# Nanobody edits against peptide-methionine (R)-S-oxide reductase

Target, a eukaryotic peptide-methionine (R)-S-oxide reductase: MASGGSSKQRSEEEWRAILSPEQFRILRQKGTELPGTGEYNKFKADGVYNCAGCGTPLYKSDTKFDSGCGWPAFFEGLPGAINRTPDPDGRRVEITCAACGGHLGHVFKGEGFKTPTDERHCVNSVSIKFTPAS

Starting nanobody binder, numbered sequentially rather than by an antibody scheme: QVQLQESGGGLVQAGGSLRLSCAASGTTIRGDMMGWYRQAPGKQREWVAGISYDDRTSYADFVKGRFTISRDNAKNTVFLQMNSLKPEDTAVYYCNRLAGLGPEGGDPWGKGTQVTVSS

Here is the predicted structure of the unmutated complex.
Amino acid sequence: MASGGSSKQRSEEEWRAILSPEQFRILRQKGTELPGTGEYNKFKADGVYNCAGCGTPLYKSDTKFDSGCGWPAFFEGLPGAINRTPDPDGRRVEITCAACGGHLGHVFKGEGFKTPTDERHCVNSVSIKFTPAS
Amino acid sequence: QVQLQESGGGLVQAGGSLRLSCAASGTTIRGDMMGWYRQAPGKQREWVAGISYDDRTSYADFVKGRFTISRDNAKNTVFLQMNSLKPEDTAVYYCNRLAGLGPEGGDPWGKGTQVTVSS
Repeated sequence: MASGGSSKQRSEEEWRAILSPEQFRILRQKGTELPGTGEYNKFKADGVYNCAGCGTPLYKSDTKFDSGCGWPAFFEGLPGAINRTPDPDGRRVEITCAACGGHLGHVFKGEGFKTPTDERHCVNSVSIKFTPAS
Repeated sequence: QVQLQESGGGLVQAGGSLRLSCAASGTTIRGDMMGWYRQAPGKQREWVAGISYDDRTSYADFVKGRFTISRDNAKNTVFLQMNSLKPEDTAVYYCNRLAGLGPEGGDPWGKGTQVTVSS
């Protein structure tokens, strides 16, 4: 049975069993990694960035750009992969994996980067895992 | 309402030093990640240094051992010690805390403090 009802949602206990403590803190508890330390902050390679929690593809490498913010930045997610939710204070818009709800970071608009979308998905490296093109 | 006030900037000759301060009000910084950013004329704001709630630190490559971030939770203040300054370090420097819900700070940016390094 591989269809439909299979949820990428899990209980908190199930997530703690499969995620590292840092992955849990960021993906499930909406934590933030220290800027400049993330594996993918300056990483460049052809491939796909997947949700580190559930494996769902989130970003193609050709949407990654250097924003200077201290975290990986993408100007566009894969279709249907990213949910957006305004923060309770209304100042920022959270982005999450649409399949499992894992916290990715925040999206910003209108900052004047030379990108096709004028958006910056500012994403914790711990929230994503790279798969090379081959 | 959270307010962050940067100070300590000024004019300095290349090779000199400055110590920037960031005083927070309307919140405590204990338990927060804090960062320093800079913006040169005509450029995008860029991250310079960060400090976690447990005092782990990180730095942009272009500062390469010249800058040190620190904080004093009792004074509710973050510092940036800037040594061996270069003309390319000329910028307005800003601090921000990384409040709760993402990889970048959620607070309004302050006015910053101007650092000008003459050649």

All structures and binding effects here are computed, and only experiments could confirm them.

## CDR2 and its partner loops

What does G50Q do in the binder's CDR2?

Prediction: The mutant comes out far behind the parent sequence, meaning the best design so far. G50 grazes target L34 and P35, while the glutamine mutant has no reliably modelled pose. There is probably too little room for a side chain.

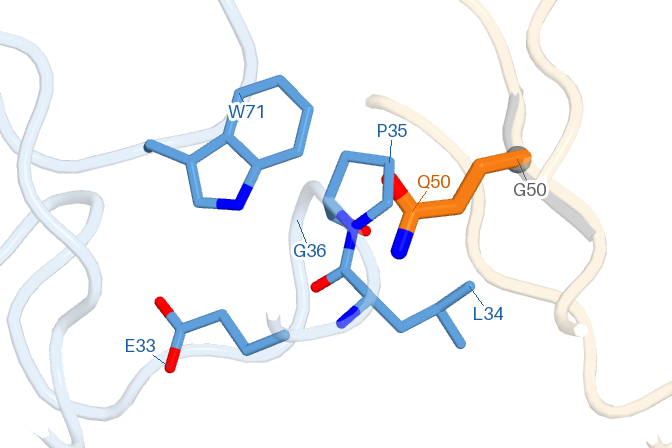
G50Q on the parent's pose near target L34, P35 and W71, with the old residue gray, the new orange and the target blue. Throughout, dashed lines are the polar contacts of just the one model drawn; the text counts only contacts that most of the models share.

How does D107E fare in CDR3?

Prediction: It is inferior by the score. D107 lightly touches target R91, and with glutamate the binder's placement becomes uncertain. The charge is unchanged, so the extra length may be responsible.

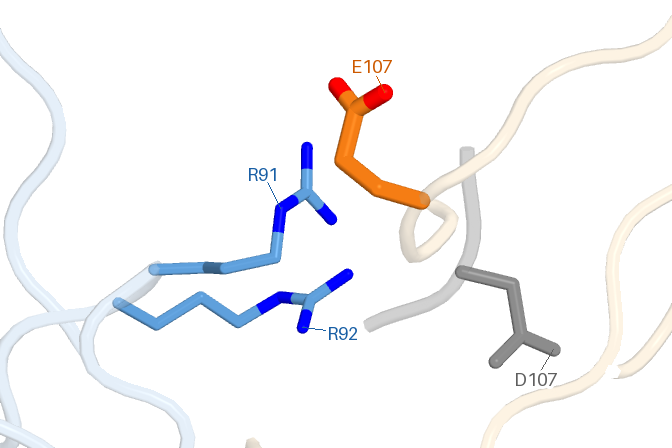
D107E beside target R91 and R92.

What follows from S58V in CDR2?

Prediction: This mutant falls behind. S58 rests against target L34 and hydrogen-bonds to the backbone of target P35. Valine lacks the hydroxyl for that bond, which may explain why no dependable pose emerges.

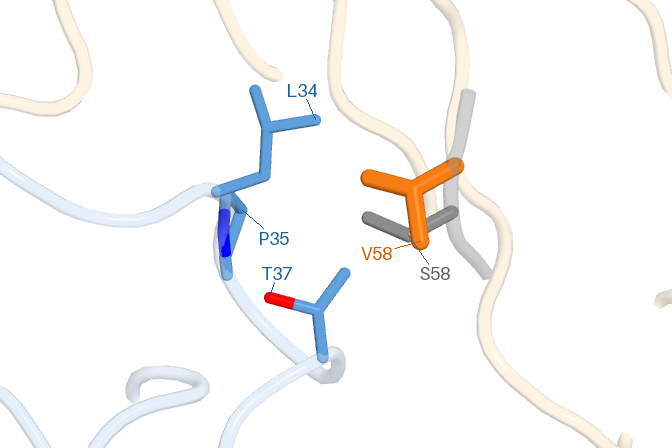
S58V with target L34, P35 and T37.

How does M33W compare in CDR1?

Prediction: By the score, it is far inferior. Flexible M33 lies against target E33 and L34. The tryptophan mutant cannot be placed with confidence, perhaps because its rigid rings fit that surface poorly.

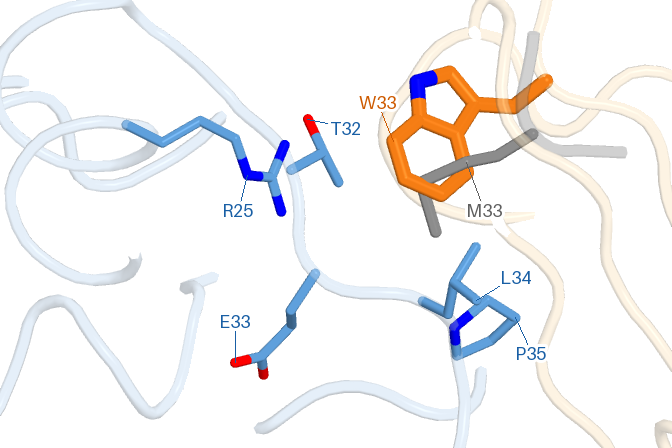
M33W near target T32, E33 and L34.

What about S52F in CDR2?

Prediction: Phenylalanine comes out behind. S52 only brushes target L34, and the mutant's pose is unresolved. A hydrophobic ring can suit a neighboring leucine, but here it may lack space.

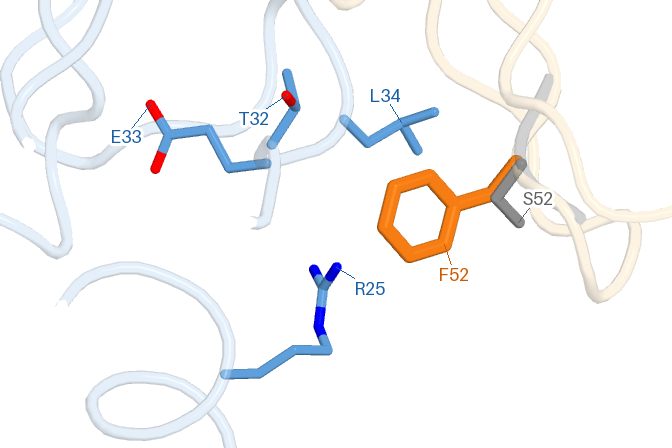
S52F on the parent's pose near target E33 and L34.

## Around the edge of the interface

What is the effect of P103V in CDR3?

Prediction: The mutant is about level with the parent sequence, which is kept. P103 has no consistent target contact, and valine just reaches target E111. Binder G106 loses its backbone hydrogen bond to target R91, with little apparent net cost.

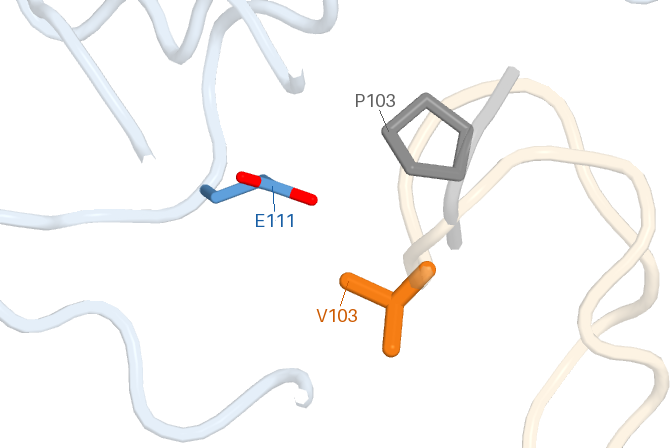
P103V beside target E111, with the parent laid onto the mutant's pose.

How does T57V perform in CDR2?

Prediction: The score is much the same, and the edit is not adopted. Threonine and valine are similarly shaped and both skim target L34, so the hydroxyl seems dispensable. Binder G106 again loses its bond to target R91.

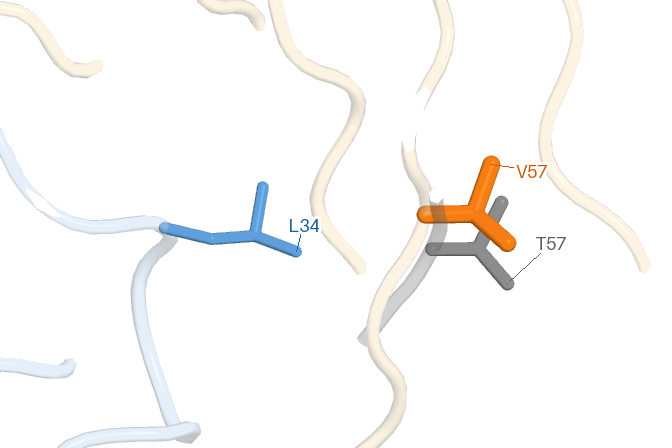
T57V next to target L34.

## The surface around target L34

Where does S52Y leave the binder?

Prediction: It ends up far behind. Serine's light touch on target L34 gives way to an uncertain pose. Both aromatics tried here lose ground, suggesting crowding, though the contacts do not explain tyrosine's larger loss.

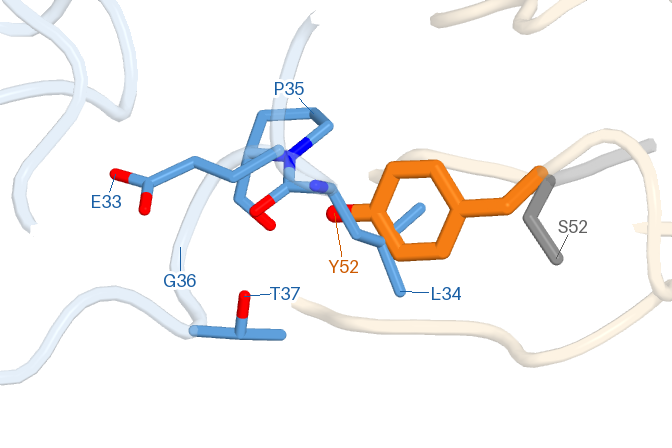
S52Y on the parent's pose near target E33, L34 and P35.

What happens with M33E?

Prediction: Glutamate is inferior by the score. Methionine packs against target E33 and L34, while this mutant has no trustworthy pose. A negative charge plausibly suits neither the acidic neighbor nor the hydrophobic one.

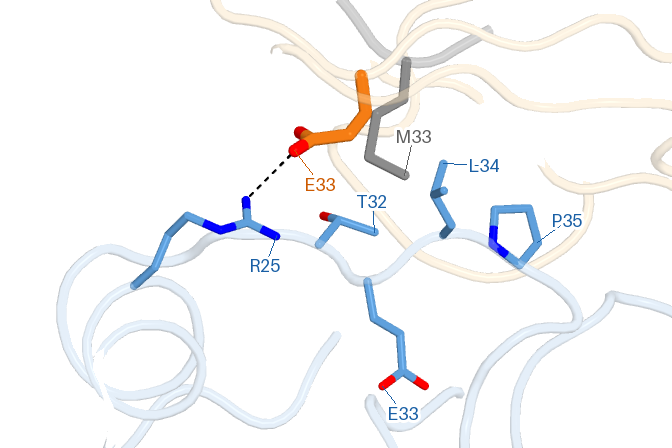
M33E near target R25, E33 and L34.

## CDR3 and CDR2 around target W71 and P35

What does L101I do in CDR3?

Prediction: The mutant comes out ahead and becomes the parent sequence. Leucine grazes target R92 and H106, whereas isoleucine nestles against target W71 and C122, good partners for a nonpolar side chain. In the framework, binder Y37 gains packing and a hydrogen bond to the backbone at target C69, while binder Q44 leaves target F113. The closer hydrophobic fit may account for the gain.

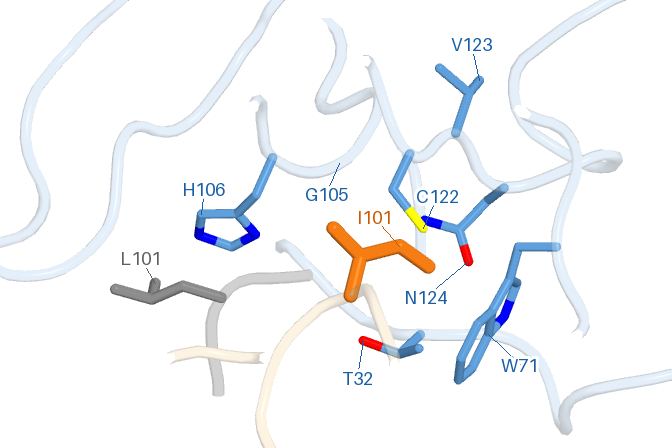
L101I with target W71, H106 and C122, the parent laid onto the mutant's pose.

How does G50L fare in CDR2?

Prediction: It is far inferior by the score. Glycine sits just within reach of target L34 and P35, and leucine leaves the pose in doubt. Polar and nonpolar replacements both do badly, pointing to size as the problem.

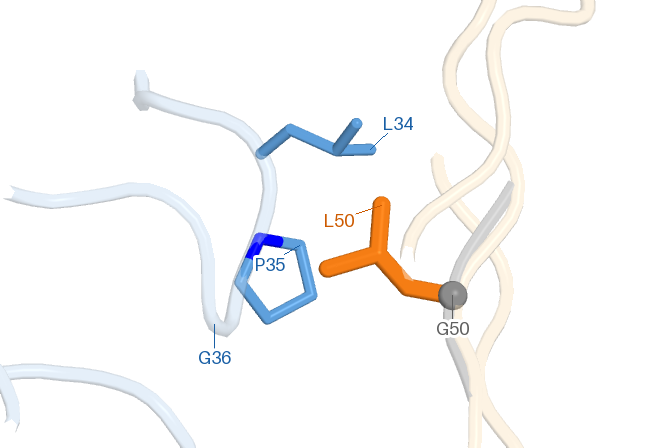
G50L on the parent's pose near target L34, P35 and G36.

## CDR3 along target R91, R92 and R120

What is the result of G106N?

Prediction: Asparagine puts the binder behind. G106 hydrogen-bonds through its backbone to target R91, and the mutant has no convincing pose. Earlier mutants lose that bond cheaply, so glycine's small size or flexibility may matter more.

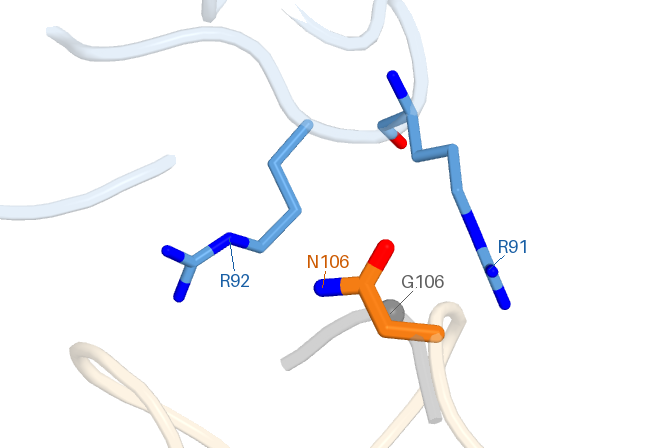
G106N beside target R91 and R92.

How does the binder respond to G105R?

Prediction: The mutant is inferior by the score. Binder G105 makes a backbone hydrogen bond to target R92, but arginine finds no lasting contact. Binder Y37 also loses its hold on target C69. A bulky positive residue may be a poor match near the target's arginines.

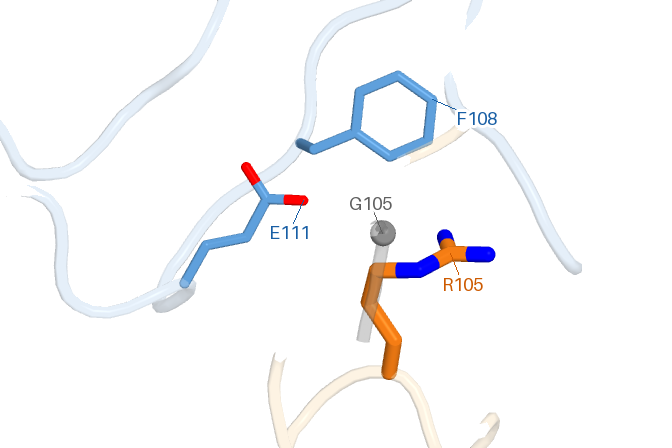
G105R with target F108 and E111, the parent laid onto the mutant's pose.

What does A99P change?

Prediction: It is superior by the score and is carried forward alongside I101. Alanine's backbone hydrogen bond to target R92 gives way to proline packing on target W71 and C122. Binder M33 also reaches target W71 and binder R97 meets target R91, while binder I101 leaves the tryptophan. Proline's nonpolar ring probably suits this patch and may steady the loop.

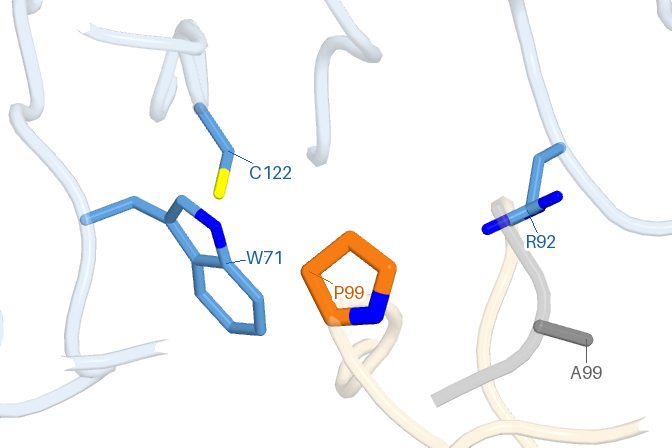
A99P with target W71, R92 and C122, the parent laid onto the mutant's pose.

How does G105R compare with P99 in place?

Prediction: It again comes out behind. Glycine now brushes target R91 and R92, and arginine makes no stable contact. Binder E104 gains packing on target R91, while binder R97 moves away from it, giving up packing but also a like-charge pairing. A small residue seems preferable in both backgrounds.

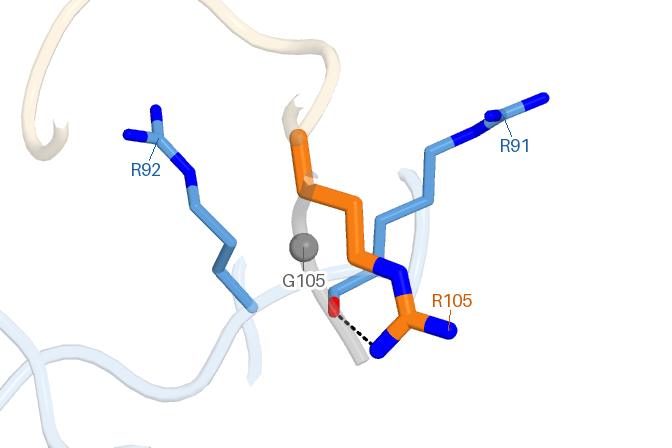
G105R near target R91 and R92, with the parent laid onto the mutant's pose.

What comes of I101G?

Prediction: This mutant comes out far ahead and becomes the parent sequence. I101 hydrogen-bonds through its backbone to target R120, whereas glycine only skims target F108, E111 and R120. Binder G100 now makes a backbone bond to that arginine, and binder Y37 loses its contacts with target C69.

Isoleucine's earlier advantage comes with packing on target W71, a role P99 has taken over. Removing the side chain may now let the loop settle better, though the contacts alone do not explain so large a gain.

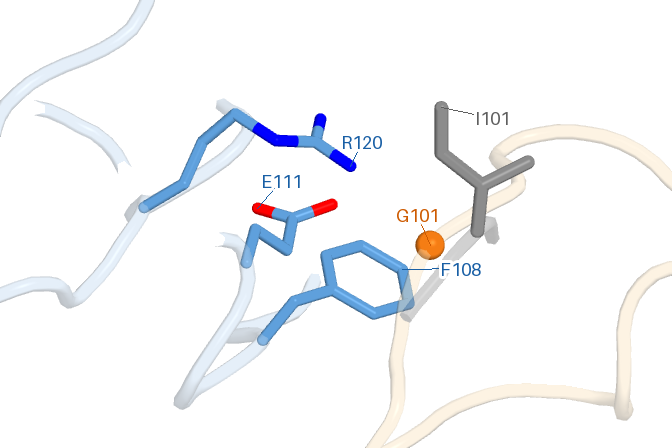
I101G near target F108, E111 and R120.

What does E104G do in the same loop?

Prediction: It is inferior by the score. E104 packs against target K109 and shares a backbone-to-backbone hydrogen bond with it, while glycine merely grazes target F108. The pose shifts, and binder P99 loses target T32, W71 and F108. Binder Y37 regains target C69 and binder Q44 packs on target S67, apparently without compensating. Glutamate may help hold the loop in position.

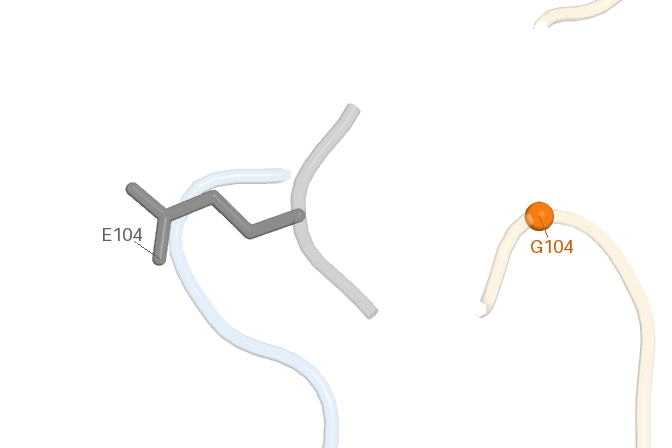
E104G with the parent laid onto the mutant's pose and no target residue close enough to draw.

## What the target wants from a binder

The best design carries A99P/L101G relative to the start. It is far superior by the score, and its interface is modelled with confidence.

Its sequence: QVQLQESGGGLVQAGGSLRLSCAASGTTIRGDMMGWYRQAPGKQREWVAGISYDDRTSYADFVKGRFTISRDNAKNTVFLQMNSLKPEDTAVYYCNRLPGGGPEGGDPWGKGTQVTVSS

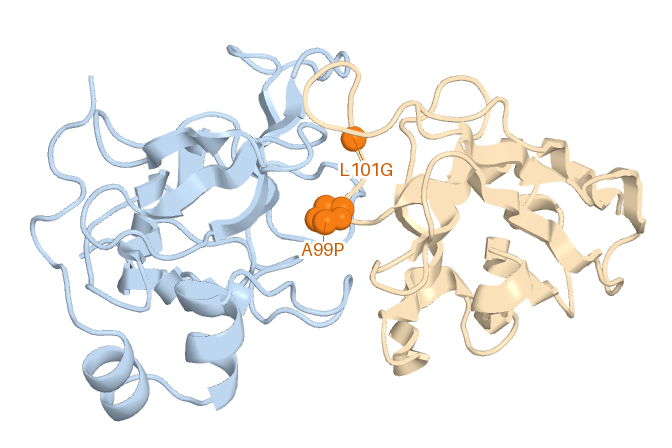
The final complex, with the target pale blue, the binder pale orange and the changed side chains as orange spheres.

The predictions favor nonpolar packing around target L34, P35 and W71. Binder M33 spans all three, L98 covers the latter two, and P99 lies against target T32, W71, F108 and C122. Binder S58 supplies a small side chain with a hydroxyl for the backbone of target P35. Framework W47, never edited, lays its rings against target P35, G36, C69 and G70.

Polar contacts surround this patch. The backbones of binder G100, E104 and G106 hydrogen-bond to target R120, K109 and R91, respectively. Binder D107 forms a salt bridge with target R91, as binder D61 does with target K42.

In the binder, the predictions favor glycine at 50, 105 and 106, and also at 101 once P99 is present. They prefer serine at 52, glutamate at 104 and the shorter aspartate at 107, while 57 and 103 tolerate valine in the starting design. They weigh against tryptophan or glutamate at 33, valine at 58 and, especially, added bulk at 50 or 52, beside target L34.